# Mutating a nanobody against a bacterial RNA 2',3'-cyclic phosphodiesterase

A phenylalanine just past the end of a helix is the landmark of this site on bacterial RNA 2',3'-cyclic phosphodiesterase. It belongs to a nonpolar patch with glutamates nearby, and the binder facing it is a 118-residue nanobody. Every structure and binding change here is a computational prediction, not a measurement.

Target sequence: MEGTQLRVFVALEIPDEVREAIRSLIGQLEKNCRGARWAHVEGMHVTLKFIGEVPPERVGRIQAELAAVRSDQPVELSFRDVGFFPNERHPRVFWAGITSTPNLAELATEVERCMESLGIPREQRPFRPHLTLARFKSEEGLERLREALRNFKSLEFGSTRAREFHLYQSQLKPRGAEYTRLATFCFTPVKENPNSIKAGAT

Starting nanobody: QGQLVESGGGLVQPGGSLRLSCADAGDMLNLIYMAWYRQAPGKERELVARIYYSGSIKYADFVKGRFTISRDNAKSTLYLQMNSLKPEDTAMYYCARRDLTSSSGPYWGQGTRVTVSA

A model of the two together, with the target as the first chain:
């Protein structure tokens, strides 16, 4: 099928509790900053690698490489606090922070290596996970936003221990991007319980 | 003590109903969610139902449509309507609230006891 492409990426899920905490924050802030384009929380993920458009016949090879990715321990993520890019004075992006165990960055590096072996270009920017909350088109409402944020000196959106990542397809729809999970990959070791007894072993 | 006070527990026969209430003195500005948890003797505390600031609701699998969580913002009260009660629903039921600024997780009420006895 010439011309058919799937837009795919590799990501960790965020917990529903984290998504709902962010929804609560956005709901409380958005009326105070009309110059911002606020994010749609349903589509939020922790992206490990954006692969881009690929022919459907390449998805199987991508899945095979991803299935080999391992980490000795689960990745611990804490979703906390907020910040601005490039800076607070003249921001373009308002974000929620992510802190993690070092193996998150290691996991992203391993995924990059696997995708590079299939001819997919490496990401040139440093791996800096965050969740975009808003983008600014103007400075309208920024002072009110900063004032509202003084009430939130420490923000806790939640935490998770991730043992798997997913390959997603992204489809642009009239209401925004829709994501379809194509596959799930467990990256931590699974040890069989020594006390397990197989039925029918005779 | 805290800011959460549960009521409405009691003794009920299997198949019966109870309505739990939780008075909450907090405001909506920092709210992430309110929830009901339960703890049977000798077991860990488990989620029953959660209602988020957005109005989104999550139920534990064992609820299977028998319970309904709701919040009356005018009365600052959280409810749990429990129908078709079973003996395994016997537990202490706790109200919980999580705020955006809480670094220690949710805070809890003192609980109200529910006993479902044949």

Numbering runs sequentially along each chain, without an antibody scheme. Initially, the binder's CDR1 and CDR2 lie mainly along the target helix spanning Glu17 to Gln28, while CDR3 reaches the patch around target Phe152. Mutations are always in the binder, and each mutant is built on the baseline, the best design so far.

## Mutant 1: Tyr52Gly, Arg98His, Leu100Asp

The variant with Tyr52Gly, Arg98His and Leu100Asp has much lower predicted affinity than the starting design. Originally, binder Tyr52 rests on target Glu17 and Glu20, and binder Arg98 and Leu100 hydrogen-bond to the backbone of target Glu156. The leucine also nestles among target Ala21, Leu25, Phe152, Leu155 and Phe157.

The mutant cannot be placed reliably. A carboxylate in that greasy patch is probably costly, but any of the three changes could contribute.

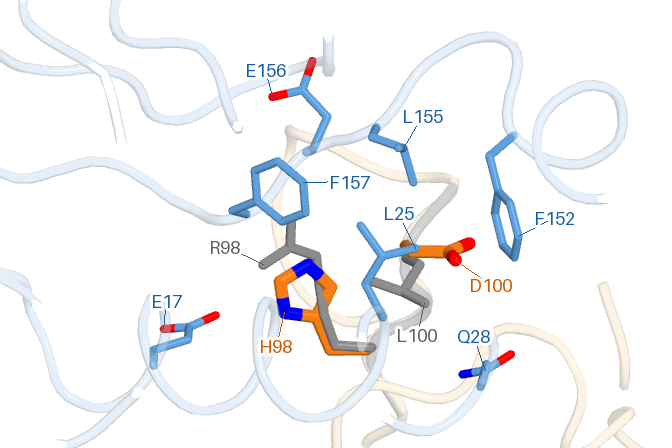
Leu100Asp and Arg98His laid onto the earlier pose near target Leu25, Phe152 and Glu156, with old side chains gray, new ones orange and target residues blue. Throughout, dashed lines are the polar contacts of just the one model drawn; the text counts only contacts that most of the models share.

## Mutant 2: Tyr33Asn

Against the baseline, Tyr33Asn sharply lowers predicted affinity. Binder Tyr33 only grazes target Glu17, and the mutant has no dependable pose, so contacts don't explain the loss. The ring may support the nanobody's own loops.

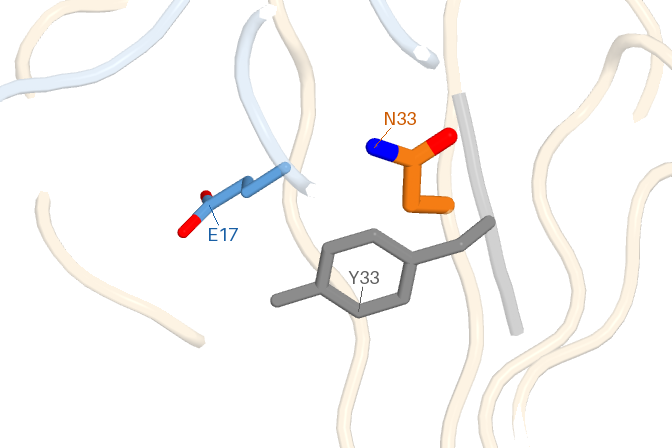
Tyr33Asn beside target Glu17.

## Mutant 3: Tyr53Trp

With Tyr53Trp, modelled binding comes out much stronger. The tyrosine lies against target Ser24 and Gln28; tryptophan keeps both and adds Gly27, although binder Ser54 leaves target Arg23. Glycine leaves the helix surface open, and the broader indole plausibly covers it better. This becomes the baseline.

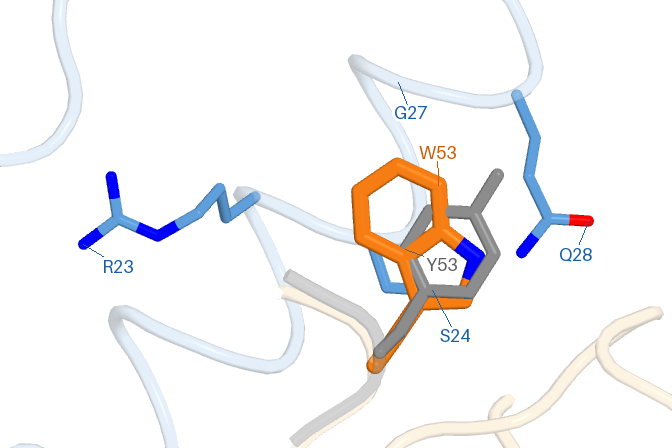
Tyr53Trp with target Arg23, Ser24, Gly27 and Gln28.

## Mutant 4: Asn30Ser

The next change is Asn30Ser, and computed affinity falls steeply. Binder Asn30 makes a backbone hydrogen bond to target Gln28 and leans on target Phe152, whereas serine hardly reaches either. Binder Trp53 also loses target Gln28. New contacts from binder Leu29 to target Gln28 and binder Ser103 to target Glu156 apparently don't compensate. The loop may sit differently, though the size of the drop is hard to explain.

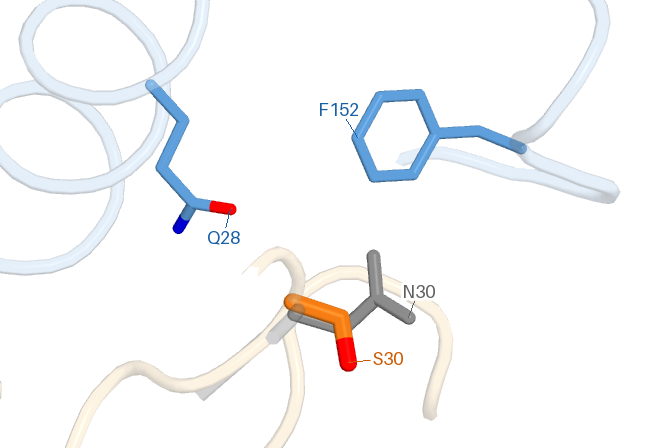
Asn30Ser with target Gln28 and Phe152.

## Mutant 5: Ile32Leu, Tyr52Trp, Leu100Phe

With Ile32Leu, Tyr52Trp and Leu100Phe, the binder is predicted to hold the target far less firmly. In the baseline, binder Ile32 and Leu100 both touch target Ala21, and binder Tyr52 lies on the helix glutamates. No trustworthy pose emerges for the mutant. The larger rings may crowd the interface, but their effects can't be separated.

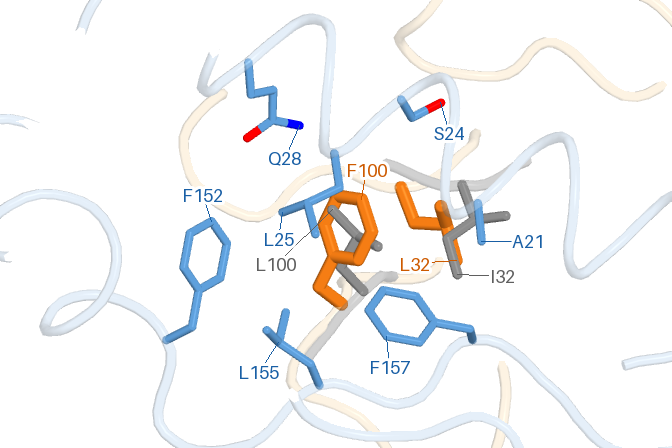
Leu100Phe and Ile32Leu near target Ala21, Leu25, Phe152 and Phe157.

## Mutant 6: Ile32Leu, Ser102Phe

The Ile32Leu and Ser102Phe variant has lower predicted affinity than the baseline. Binder Leu32 still meets target Ala21, while position 102 trades a glancing touch on target Glu156 for one on Ser154.

Elsewhere the binder gains contacts along the helix, but its Arg98 loses the bond to target Glu156 and its Leu100 loses target Phe157. That suggests the seating of CDR3 matters more than those gains.

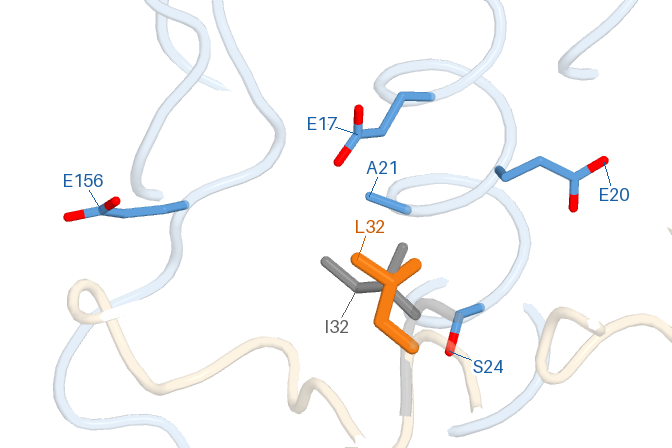
Ile32Leu near target Glu20, Ala21 and Ser24.

## Mutant 7: Leu31Phe, Tyr52Asn, Leu100Val

Relative to the baseline, Leu31Phe, Tyr52Asn and Leu100Val greatly reduce expected affinity. Binder Leu31 normally makes a backbone hydrogen bond to target Ser24, but the mutant's placement is too uncertain to compare. Valine may underfill the nonpolar patch, and asparagine lacks tyrosine's flat ring; neither idea is tested alone here.

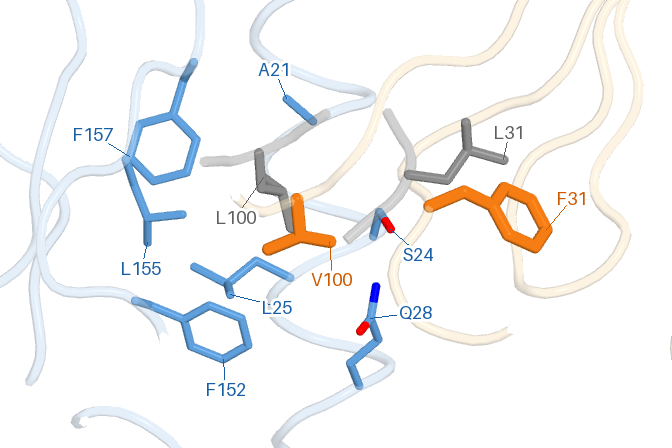
Leu100Val and Leu31Phe near target Ser24, Leu25, Gln28 and Phe152.

## Mutant 8: Tyr52Thr

With Tyr52Thr alone, computed binding comes out much weaker. There is no convincing pose, and this time a single position is responsible. The tyrosine spans target Glu17 and Glu20, probably against their methylene groups, which a short, branched threonine would struggle to cover.

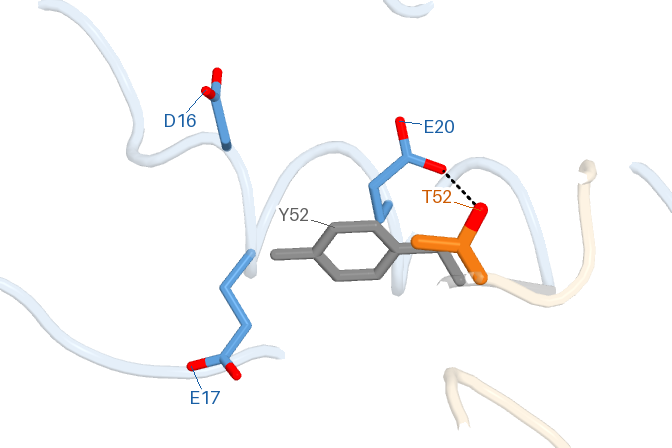
Tyr52Thr with target Asp16, Glu17 and Glu20.

## Mutant 9: Asn30Gly, Ser56Lys, Ser103Lys

The binder takes on Asn30Gly, Ser56Lys and Ser103Lys, and its predicted affinity rises. Binder Gly30 gives up target Phe152 but keeps the backbone bond to target Gln28, which binder Leu31 now bonds as well. Where the serines only brush the surface, binder Lys56 forms a salt bridge with target Glu20 and binder Lys103 lies against target Glu156.

Long, positive side chains plausibly suit these acidic residues, though the credit belongs to the set. All three carry forward.

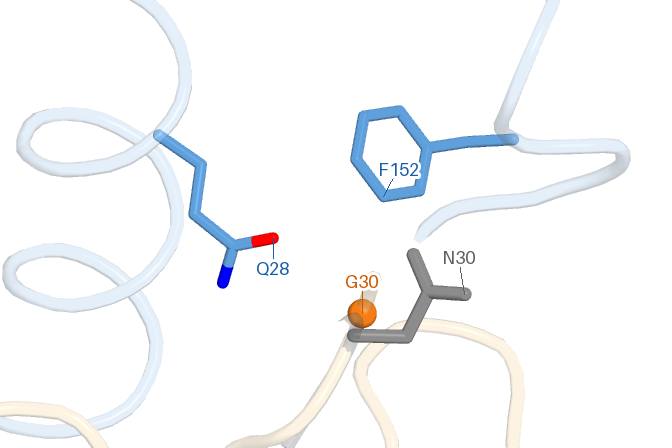
Asn30Gly with target Gln28 and Phe152.

## Mutant 10: Gly30Asn, Trp53Tyr

With the reversions Gly30Asn and Trp53Tyr, the modelled binder holds the target less firmly. Binder Asn30 regains target Phe152, but binder Tyr53 misses target Gly27. Binder Leu31 loses its bond to target Gln28, and binder Lys56 touches target Glu20 without a salt bridge. The result fits the earlier preference for tryptophan.

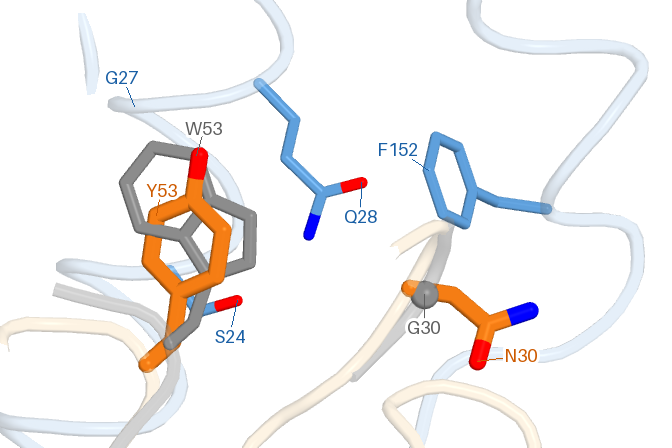
Trp53Tyr and Gly30Asn with target Ser24, Gly27, Gln28 and Phe152.

## Mutant 11: Gly30Asn, Trp53Tyr, Lys56Ser

The variant combining Gly30Asn, Trp53Tyr and Lys56Ser has much lower predicted affinity than the baseline. Binder Ser56 scarcely reaches target Glu20. Only Lys56Ser distinguishes this from mutant 10, so the larger drop suggests the lysine helps. Binder Tyr53 does touch target Gly27 here, so that contact alone is no guarantee of a good design.

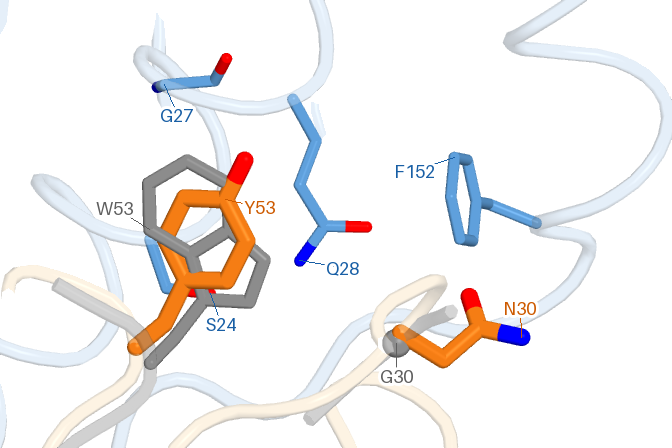
Trp53Tyr and Gly30Asn near target Ser24, Gly27, Gln28 and Phe152.

## Mutant 12: Thr101Phe, Ser104Gly

Compared with the baseline, Thr101Phe and Ser104Gly raise predicted affinity. Binder Thr101 meets target Phe152, and phenylalanine extends that to Leu155. Position 104 has no lasting contact either way.

The interface also shifts: binder Leu29, Ile32 and Arg98 gain target Asn151, Glu20 and the Glu17 backbone, respectively. Binder Trp53 loses target Ser24, binder Leu100 loses target Leu155, and binder Lys56 loses its salt bridge. Better nonpolar coverage is a likely benefit, but glycine could also help the loop bend. Both join the baseline.

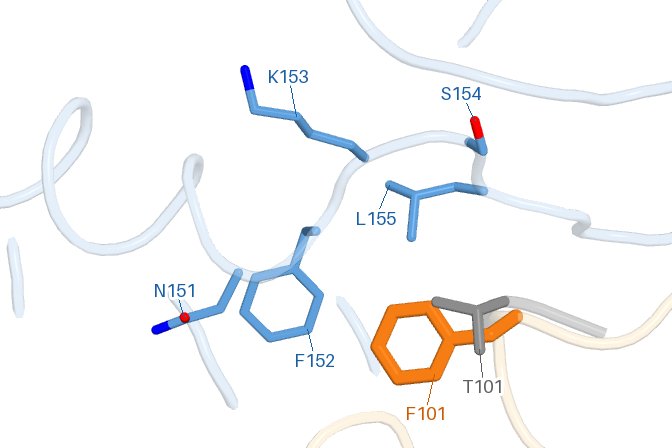
Thr101Phe beside target Asn151 through Leu155.

## Mutant 13: Phe101Tyr

With Phe101Tyr, predicted binding comes out weaker. The ring no longer sits snugly on target Phe152 and Leu155, and only skims Phe152 and Ser154. The binder's new Ile32 and Arg98 contacts disappear, although its Lys56 salt bridge returns. The added hydroxyl probably fits poorly against this nonpolar surface.

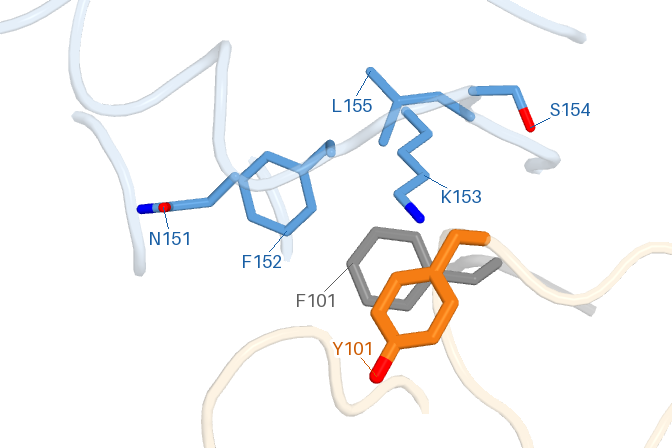
Phe101Tyr near target Phe152, Ser154 and Leu155.

## Mutant 14: Ile32Trp, Trp53Thr, Arg98Leu

Here the mutations are Ile32Trp, Trp53Thr and Arg98Leu, and expected affinity plunges. In the baseline, binder Ile32 meets target Glu20 and Ala21, binder Trp53 covers target Gly27 and Gln28, and binder Arg98 bonds to the target backbone at Glu17 and Phe157. Without a reliable new pose, crowding, lost coverage and lost hydrogen bonds all remain possible causes.

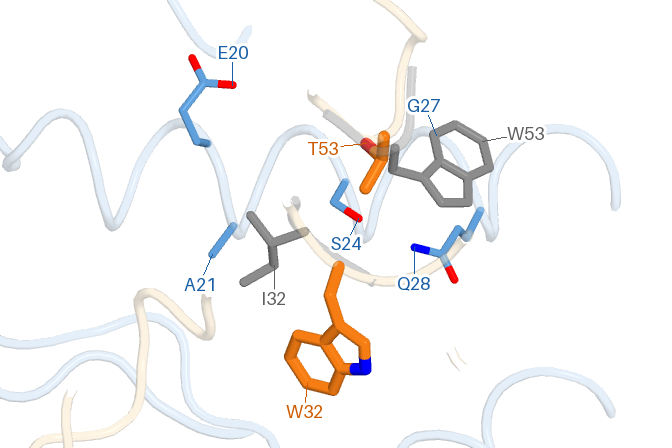
Ile32Trp and Trp53Thr laid onto the earlier pose near target Glu20, Ala21, Gly27 and Gln28.

## Mutant 15: Gly30Leu, Leu100Thr, Lys103Trp

With Gly30Leu, Leu100Thr and Lys103Trp, the binder's computed grip is far looser. No credible pose is found. Threonine would bring a smaller, polar group to the nonpolar patch, while the other mutations add bulk near target Gln28 and Glu156. None can be blamed individually.

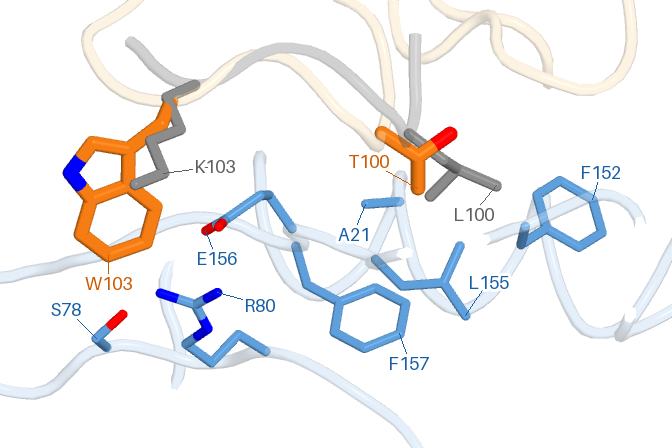
Leu100Thr and Lys103Trp near target Arg80, Phe152, Glu156 and Phe157.

## What this target wants

The best design is mutant 12, predicted to bind much more strongly than the start. It carries Asn30Gly, Tyr53Trp, Ser56Lys, Thr101Phe, Ser103Lys and Ser104Gly.

Final nanobody: QGQLVESGGGLVQPGGSLRLSCADAGDMLGLIYMAWYRQAPGKERELVARIYWSGKIKYADFVKGRFTISRDNAKSTLYLQMNSLKPEDTAMYYCARRDLFSKGGPYWGQGTRVTVSA

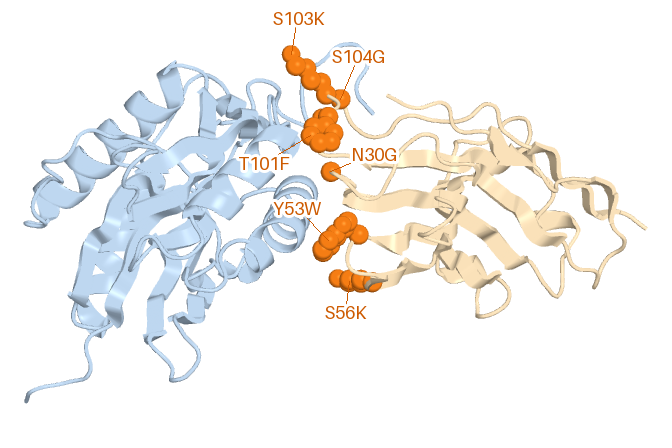
The final complex, with the target pale blue, the binder pale orange and side chains that differ from the start as orange spheres.

On the patch around target Phe152, the predictions favor nonpolar binder residues: leucine at 100 and phenylalanine, rather than tyrosine, at 101. Every replacement of Leu100 fares badly, though always alongside other mutations. Along the helix, they favor binder Tyr52 and Trp53, with backbone hydrogen bonds from binder Gly30 and Leu31 to target Gln28. Binder Ile32 adds packing, and Arg98 bonds to the target backbone.

The binder's lysines are less certain. Lys56 appears helpful but has no salt bridge in the final model, and Lys103 touches target Glu156 while sitting near the like charge of target Arg80. The clearest binder changes to avoid, each unfavorable by itself in the predictions, are Asn30Ser, Tyr33Asn, Tyr52Thr and Phe101Tyr.